The target was a terminase small subunit from Hyphomicrobiales, or possibly one domain of it. Its binding site combined helices and loops, with hydrophobic side chains set among charged ones.

Target sequence: MFVEGDAMSPWARRWRDLVALHASDMGGAETLSEAQVSLVKRVATIEVELEQMDGKLSMGEKVDLDAYTRASGHLRRILDSLGIKRTARDITPPDLKTYMAAKREAAR

Starting minibinder, 94 residues: SDLELFEEAFSMAEGSYDKLVKKQDAGKLTADDINDLLFEMLFIARSIQANPEFAGYRKAFKKLGQAVYDKFLKDNPEYARLAKILPFIVSLVN

Structure prediction before any mutation:
Amino acid sequence: MFVEGDAMSPWARRWRDLVALHASDMGGAETLSEAQVSLVKRVATIEVELEQMDGKLSMGEKVDLDAYTRASGHLRRILDSLGIKRTARDITPPDLKTYMAAKREAAR
Amino acid sequence: SDLELFEEAFSMAEGSYDKLVKKQDAGKLTADDINDLLFEMLFIARSIQANPEFAGYRKAFKKLGQAVYDKFLKDNPEYARLAKILPFIVSLVN
């Protein structure tokens, strides 16, 4: 059942929030070209992917490091082309408490 | 506190490095072992990147990254892919 996850899922909402955040940082959506809007949407897509992988990091689950580095590199290149010098600080960081709980459990 | 948890995570990564040195001396080091250490280092790098209160650990983290590169990856074509990933992970704290 492919019902509905798109518009109402937490990740779809996060995606829309990231698009709005970046458009606002660039002076508002009305100042952006169609190409810039397309790139901002692609940035938001990659950022959601990285946040999902950061969630796995927090739970002690293995993350594909090649996939992570490729996504992060693509994000950097697009942000550079948009003239945005901010780094991945806008991405929700991994959770320390969850990570340490997982590491302590694994050490048993 | 969050700082104490972070310091513990960092110490665990340093301990993992020491364990890998022993595995290498015994001729048992694998790419998966190094990958697991890089995974721990990725978590630390993202934590430093996202939390200004941990910025004081940038120098120590870069030192760990240099040690991993020098000890396990430098001039070792078996691990060429990991040698490309490690500098990226280290660069996250810049």
């Amino acid at each position: 059942m492919f019902v509905e996850g798109d518009a109402m899922s937490p990740w779809a909402r996060r995606w829309r929030d990231l698009v709005a955040l970046h458009a606002s940082d660039m002076g508002g959506a009305e100042t952006l070209s169609e190409a810039q809007v397309s790139l901002v949407k692609r940035v938001a897509t990659i950022e959601v992917e990285l946040e999902q992988m950061d969630g796995k990091l927090s739970m002690g689950e293995k993350v594909d490091l090649d996939a992570y580095t490729r996504a992060s590199g693509h994000l950097r290149r697009i942000l550079d082309s948009l003239g945005i010098k901010r780094t991945a600080r806008d991405i929700t960081p991994p959770d320390l408490k969850t990570y340490m709980a997982a590491k302590r459990e694994a050490a048993r | 506190s969050d700082l104490e948890l972070f310091e513990e995570a960092f110490s665990m990564a340093e301990g993992s490095y020491d364990k890998l040195v022993k595995k290498q001396d015994a001729g048992k080091l694998t790419a998966d072992d190094i990958n697991d250490l890089l995974f721990e280092m990725l978590f630390i790098a993202r934590s430093i990147q996202a939390n200004p209160e941990f910025a004081g650990y940038r120098k120590a983290f870069k030192k760990l990254g240099q040690a991993v590169y020098d000890k396990f990856l430098k001039d070792n074509p078996e691990y060429a892919r990991l040698a490309k990933i490690l500098p990226f992970i280290v660069s996250l704290v810049n």

One part of the site ran from target D54 to S72, and the other from I91 to R104. The binder's second helix spanned both, flanked by its first and fourth helices. All structures and outcomes described here were computed, and no affinity measurement backed them.

## Variant 1: position 9

Changing A to L at position 9, in the first helix, was predicted to destabilize the complex. Leucine kept alanine's contact with target Y99 and added M100, but binder F6 lost target L96 and binder F43 lost target D95. The extra bulk may have disturbed neighboring packing. The starting design remained the running best.

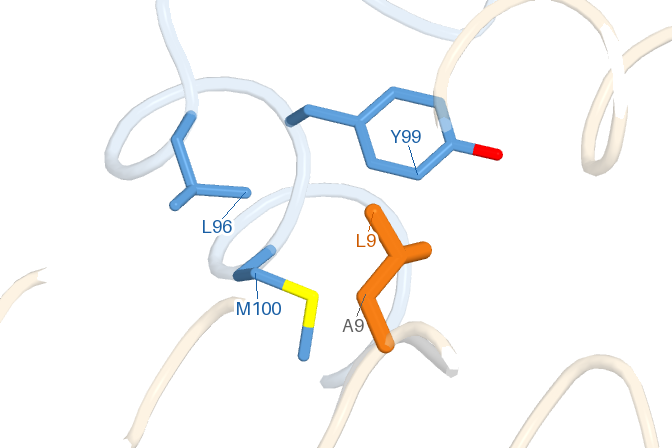
A (gray) to L (orange) at binder position 9, with target L96, Y99 and M100 in blue. These views use one predicted model apiece and draw its polar contacts as dashes; a bond that most other predictions lack is treated as absent in the text.

## Variant 2: position 40

Substituting E to Q at position 40, in the second helix, left predicted stability about the same. The neutral amide gave up a salt bridge with target K103 and only grazed that residue and Y99, suggesting that the charge pair contributed little. Glutamate stayed.

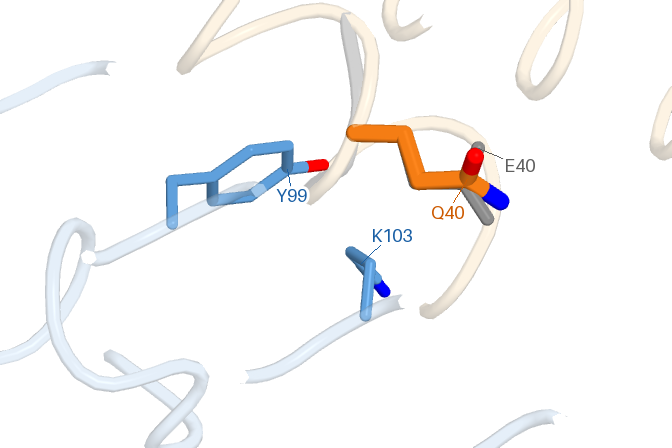
E to Q at binder position 40, with target Y99 and K103.

## Variant 3: position 49

The substitution Q to F at position 49, also in the second helix, was predicted to destabilize the complex and was dropped. Glutamine had skimmed target A88, whereas phenylalanine rested against I91. Elsewhere, binder L38 and F39 gained target L65, but F39 lost target G60 and E61, and binder F43 lost target D95. Accommodating the ring may have shifted the helix unfavorably.

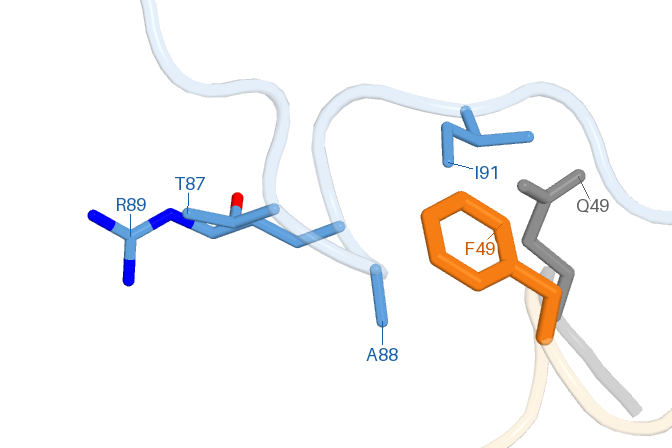
Q to F at binder position 49, with target A88 and I91.

## Variant 4: position 47

Changing S to L at position 47, in the second helix, was predicted to stabilize the complex. Serine had scarcely reached target L96, while leucine settled against it. Covering this hydrophobic side chain plausibly outweighed the contacts lost between binder F6 and target L96, and between binder A9 and target Y99. This variant became the running best.

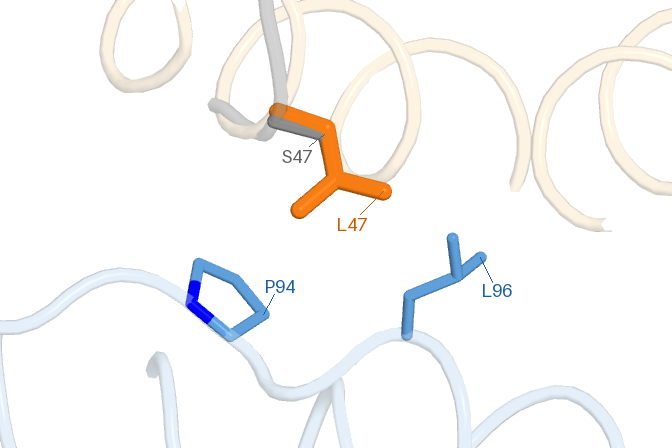
S to L at binder position 47, with target P94 and L96.

## Variant 5: position 39

Earlier in that helix, F to N at position 39 was predicted to stabilize the complex greatly. Phenylalanine had lain across target L57 and the loop from G60 to V63. Asparagine instead contacted target K62 and L65 and hydrogen-bonded to the V63 backbone, while binder D36 gained packing against target K62.

Loops often leave backbone groups free to hydrogen-bond, so a small amide may have suited this one better than a bulky ring. Binder N39 joined L47 in the running best.

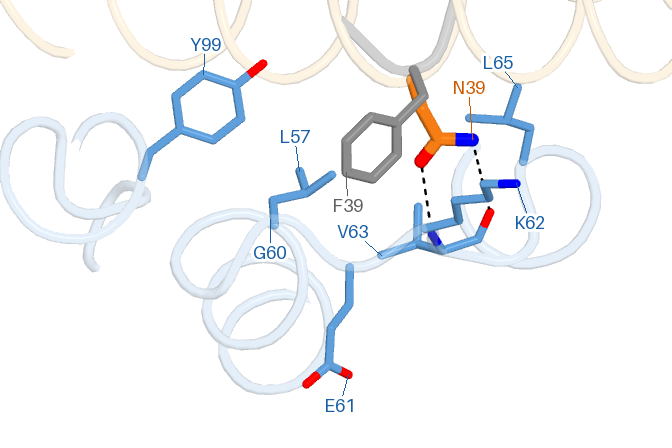
F to N at binder position 39, with target L57, G60 to V63, and L65.

## Variant 6: position 2

Near the start of the first helix, D to F at position 2 made little difference to predicted stability. Aspartate had brushed target L96 and K97, and the ring made fuller contact with L96. Binder L5, F43, L47 and F54 already surrounded that leucine, perhaps leaving little to gain. Aspartate was retained.

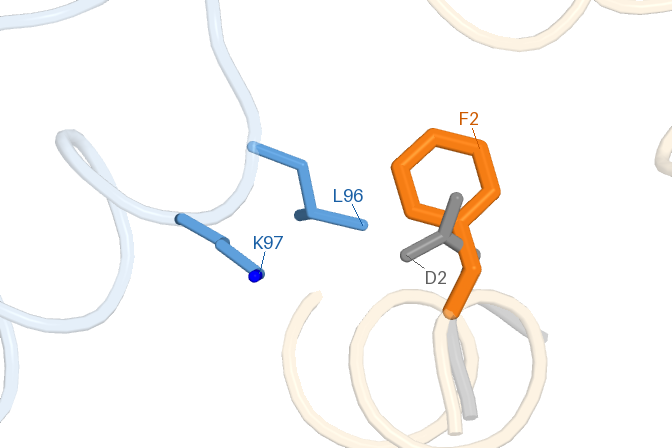
D to F at binder position 2, with target L96 and K97.

## Variant 7: position 35

In the second helix, N to L at position 35 was predicted to neither stabilize nor destabilize the complex, and was not kept. Both side chains made only glancing contact with target L65, so the added hydrophobic surface apparently went unused.

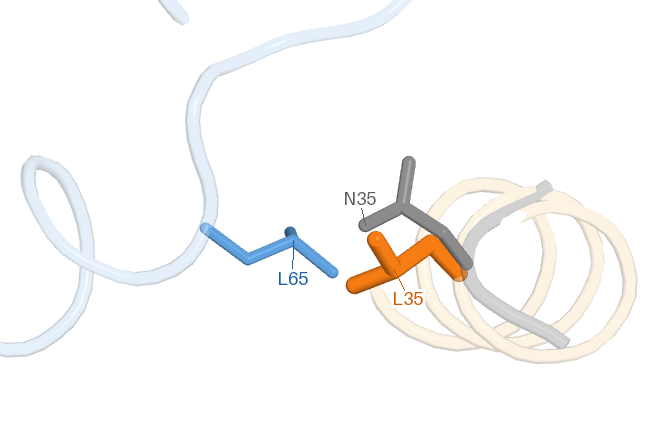
N to L at binder position 35, with target L65.

## Variant 8: position 47

The substitution L to D at position 47 was predicted to destabilize the complex. Aspartate contacted target P94 in place of L96. Among other shifts, binder R46 moved its hydrogen bond from the backbone of target I91 to that of T92, and binder D36 lost packing against target K62. Trading leucine's packing for a charge beside nonpolar residues was probably costly, since a carboxylate prefers water. Leucine stayed.

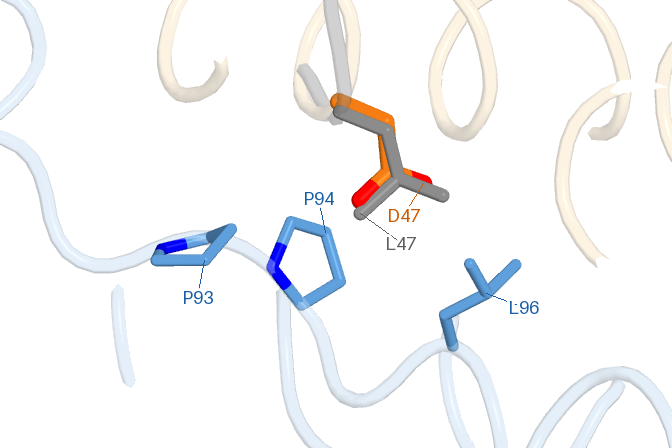
L to D at binder position 47, with target P93, P94 and L96.

## Variant 9: position 36

With D to L at position 36, in the second helix, predicted stability held steady. Leucine preserved the packing against target K62 but could not form aspartate's salt bridge, which therefore seemed dispensable. The running best was unchanged.

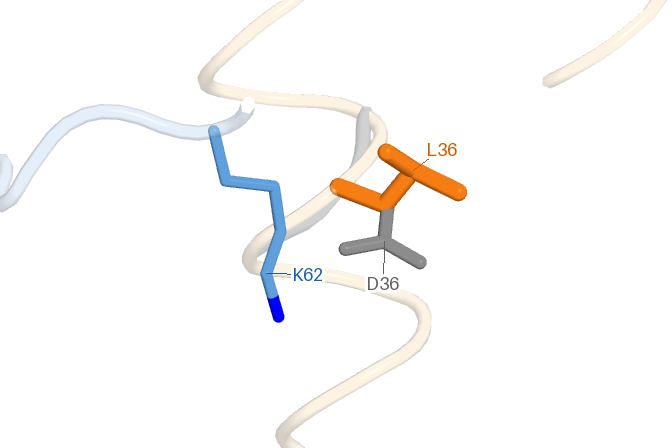
D to L at binder position 36, with target K62.

## Variant 10: position 2

Changing D to I at position 2 was predicted to be neutral and was set aside. Isoleucine lay against target L96 and K97, which aspartate had hardly reached. As with phenylalanine, closer contact at this end of the helix brought no evident benefit.

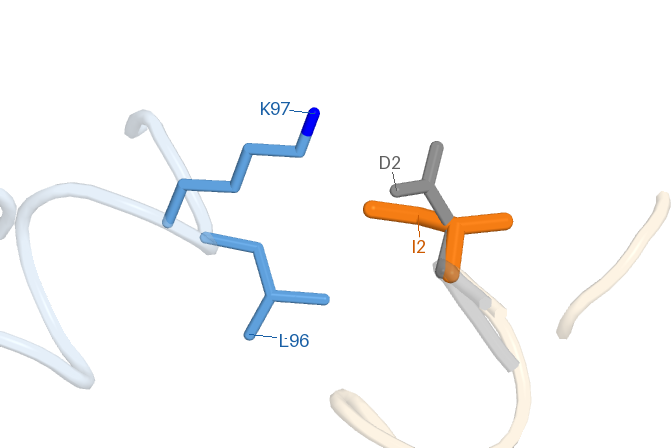
D to I at binder position 2, with target L96 and K97.

## Variant 11: position 81

In the fourth helix, R to K at position 81 had no clear effect on predicted stability. Arginine had leaned against target D66 and formed a salt bridge, while the shorter lysine kept the charge but little of the contact. Competition from water may have limited the bridge's worth. Arginine remained.

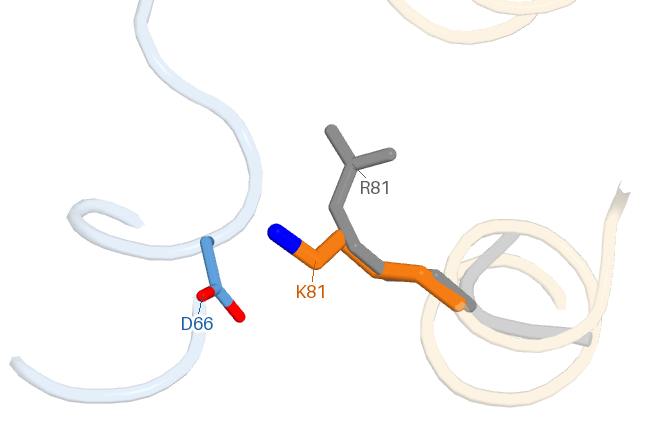
R to K at binder position 81, with target D66.

## Variant 12: position 40

The substitution E to D at position 40 was predicted to leave the complex about as stable as before. In the running best, glutamate now only grazed target Y99 and K103. Aspartate formed a hydrogen bond with the former and a salt bridge with the latter. Together with the glutamine variant, this suggested that polar contacts here mattered little, whether lost or gained. Glutamate was kept.

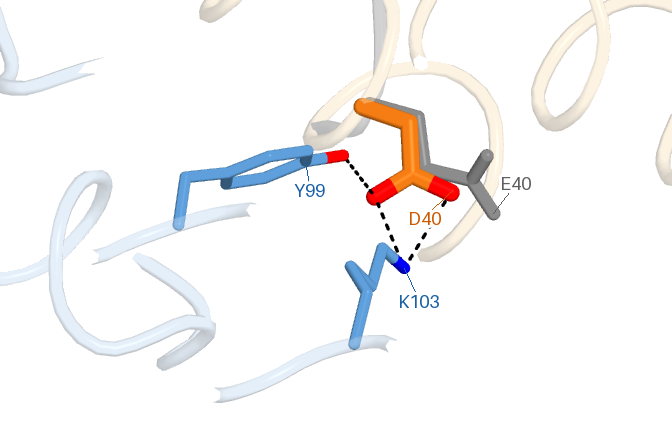
E to D at binder position 40, with target Y99 and K103.

## Variant 13: position 85

Trimming I to V at position 85, in the fourth helix, left predicted stability essentially unchanged. Valine held on to target L65 but lost D66, and binder F43 gained target L57. The smaller side chain seemed sufficient for the hydrophobic contact, but was not carried forward.

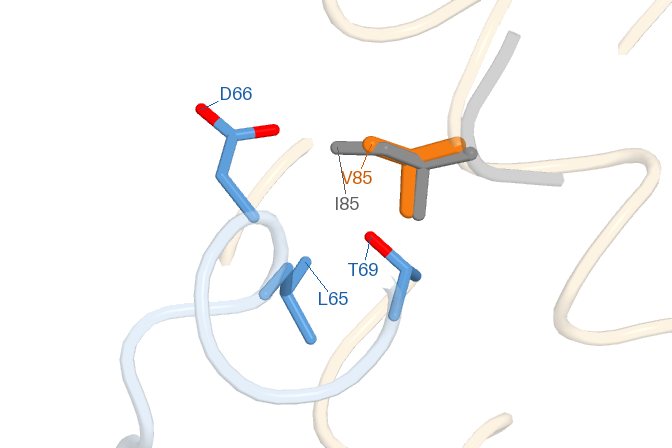
I to V at binder position 85, with target L65, D66 and T69.

## Variant 14: position 47

Changing L to M at position 47 was predicted to neither stabilize nor destabilize the complex. Methionine kept the contact with target L96 and added P94, while binder R46 gained packing against target P93 and lost it against Y68. Leucine stayed, but the tie suggested that what counted was a nonpolar side chain reaching target L96, which neither serine nor aspartate had supplied.

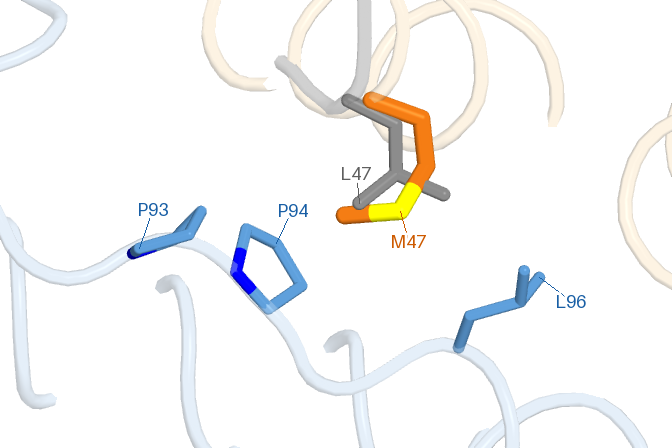
L to M at binder position 47, with target P93, P94 and L96.

## Variant 15: position 36

For D to G at position 36, the predicted effect was neutral. Glycine gave up the salt bridge and nearly all contact with target K62, while binder F43 gained target L57. Like the leucine variant, this pointed to a tolerant position. Aspartate remained.

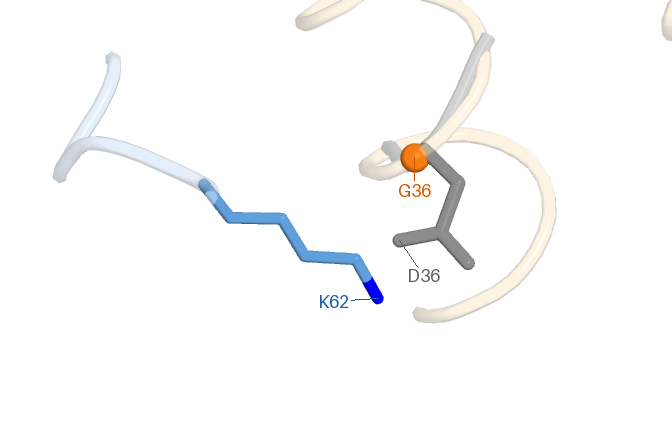
D to G at binder position 36, with target K62.

## Variant 16: position 5

In the first helix, L to M at position 5 did not appreciably alter predicted stability. Both residues nestled against target L96, K97 and M100, and binder F43 again picked up target L57. The similarly sized hydrophobic side chains appeared interchangeable, and leucine was retained.

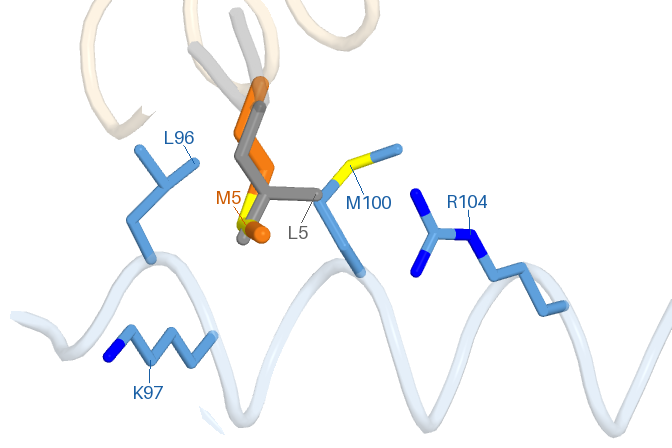
L to M at binder position 5, with target L96, K97, M100 and R104.

## The final design

The best design overall carried S to L at position 47 and F to N at position 39. Together they were predicted to stabilize the complex greatly relative to the start, and the interface was modelled with confidence.

Final sequence: SDLELFEEAFSMAEGSYDKLVKKQDAGKLTADDINDLLNEMLFIARLIQANPEFAGYRKAFKKLGQAVYDKFLKDNPEYARLAKILPFIVSLVN

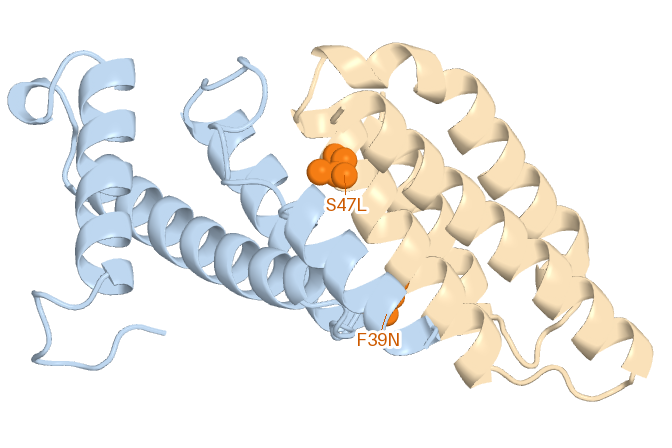
The final complex, with the target pale blue, the binder pale orange and the substituted side chains, N39 and L47, as orange spheres.

## What the target wanted

The predictions favored a small polar side chain at binder position 39, able to hydrogen-bond to the target's V63 backbone, and leucine or methionine at position 47 against target L96.

Around these, binder L5, M12, F43 and F54 covered the target patch around L96, Y99 and M100, while binder L38, L42 and I85 gathered around target L65. Methionine served equally at position 5, as did valine at 85. Binder R46 bonded with target D54, Y68 and the I91 backbone, and binder E8 paired with target R104, although neither binder residue was tested by substitution.

The predictions gave little reward for extra hydrophobicity at binder positions 2 and 35, or for salt bridges at 36, 40 and 81. They favored avoiding aspartate or serine at 47, phenylalanine at 39 or 49, and leucine in place of the small alanine at 9.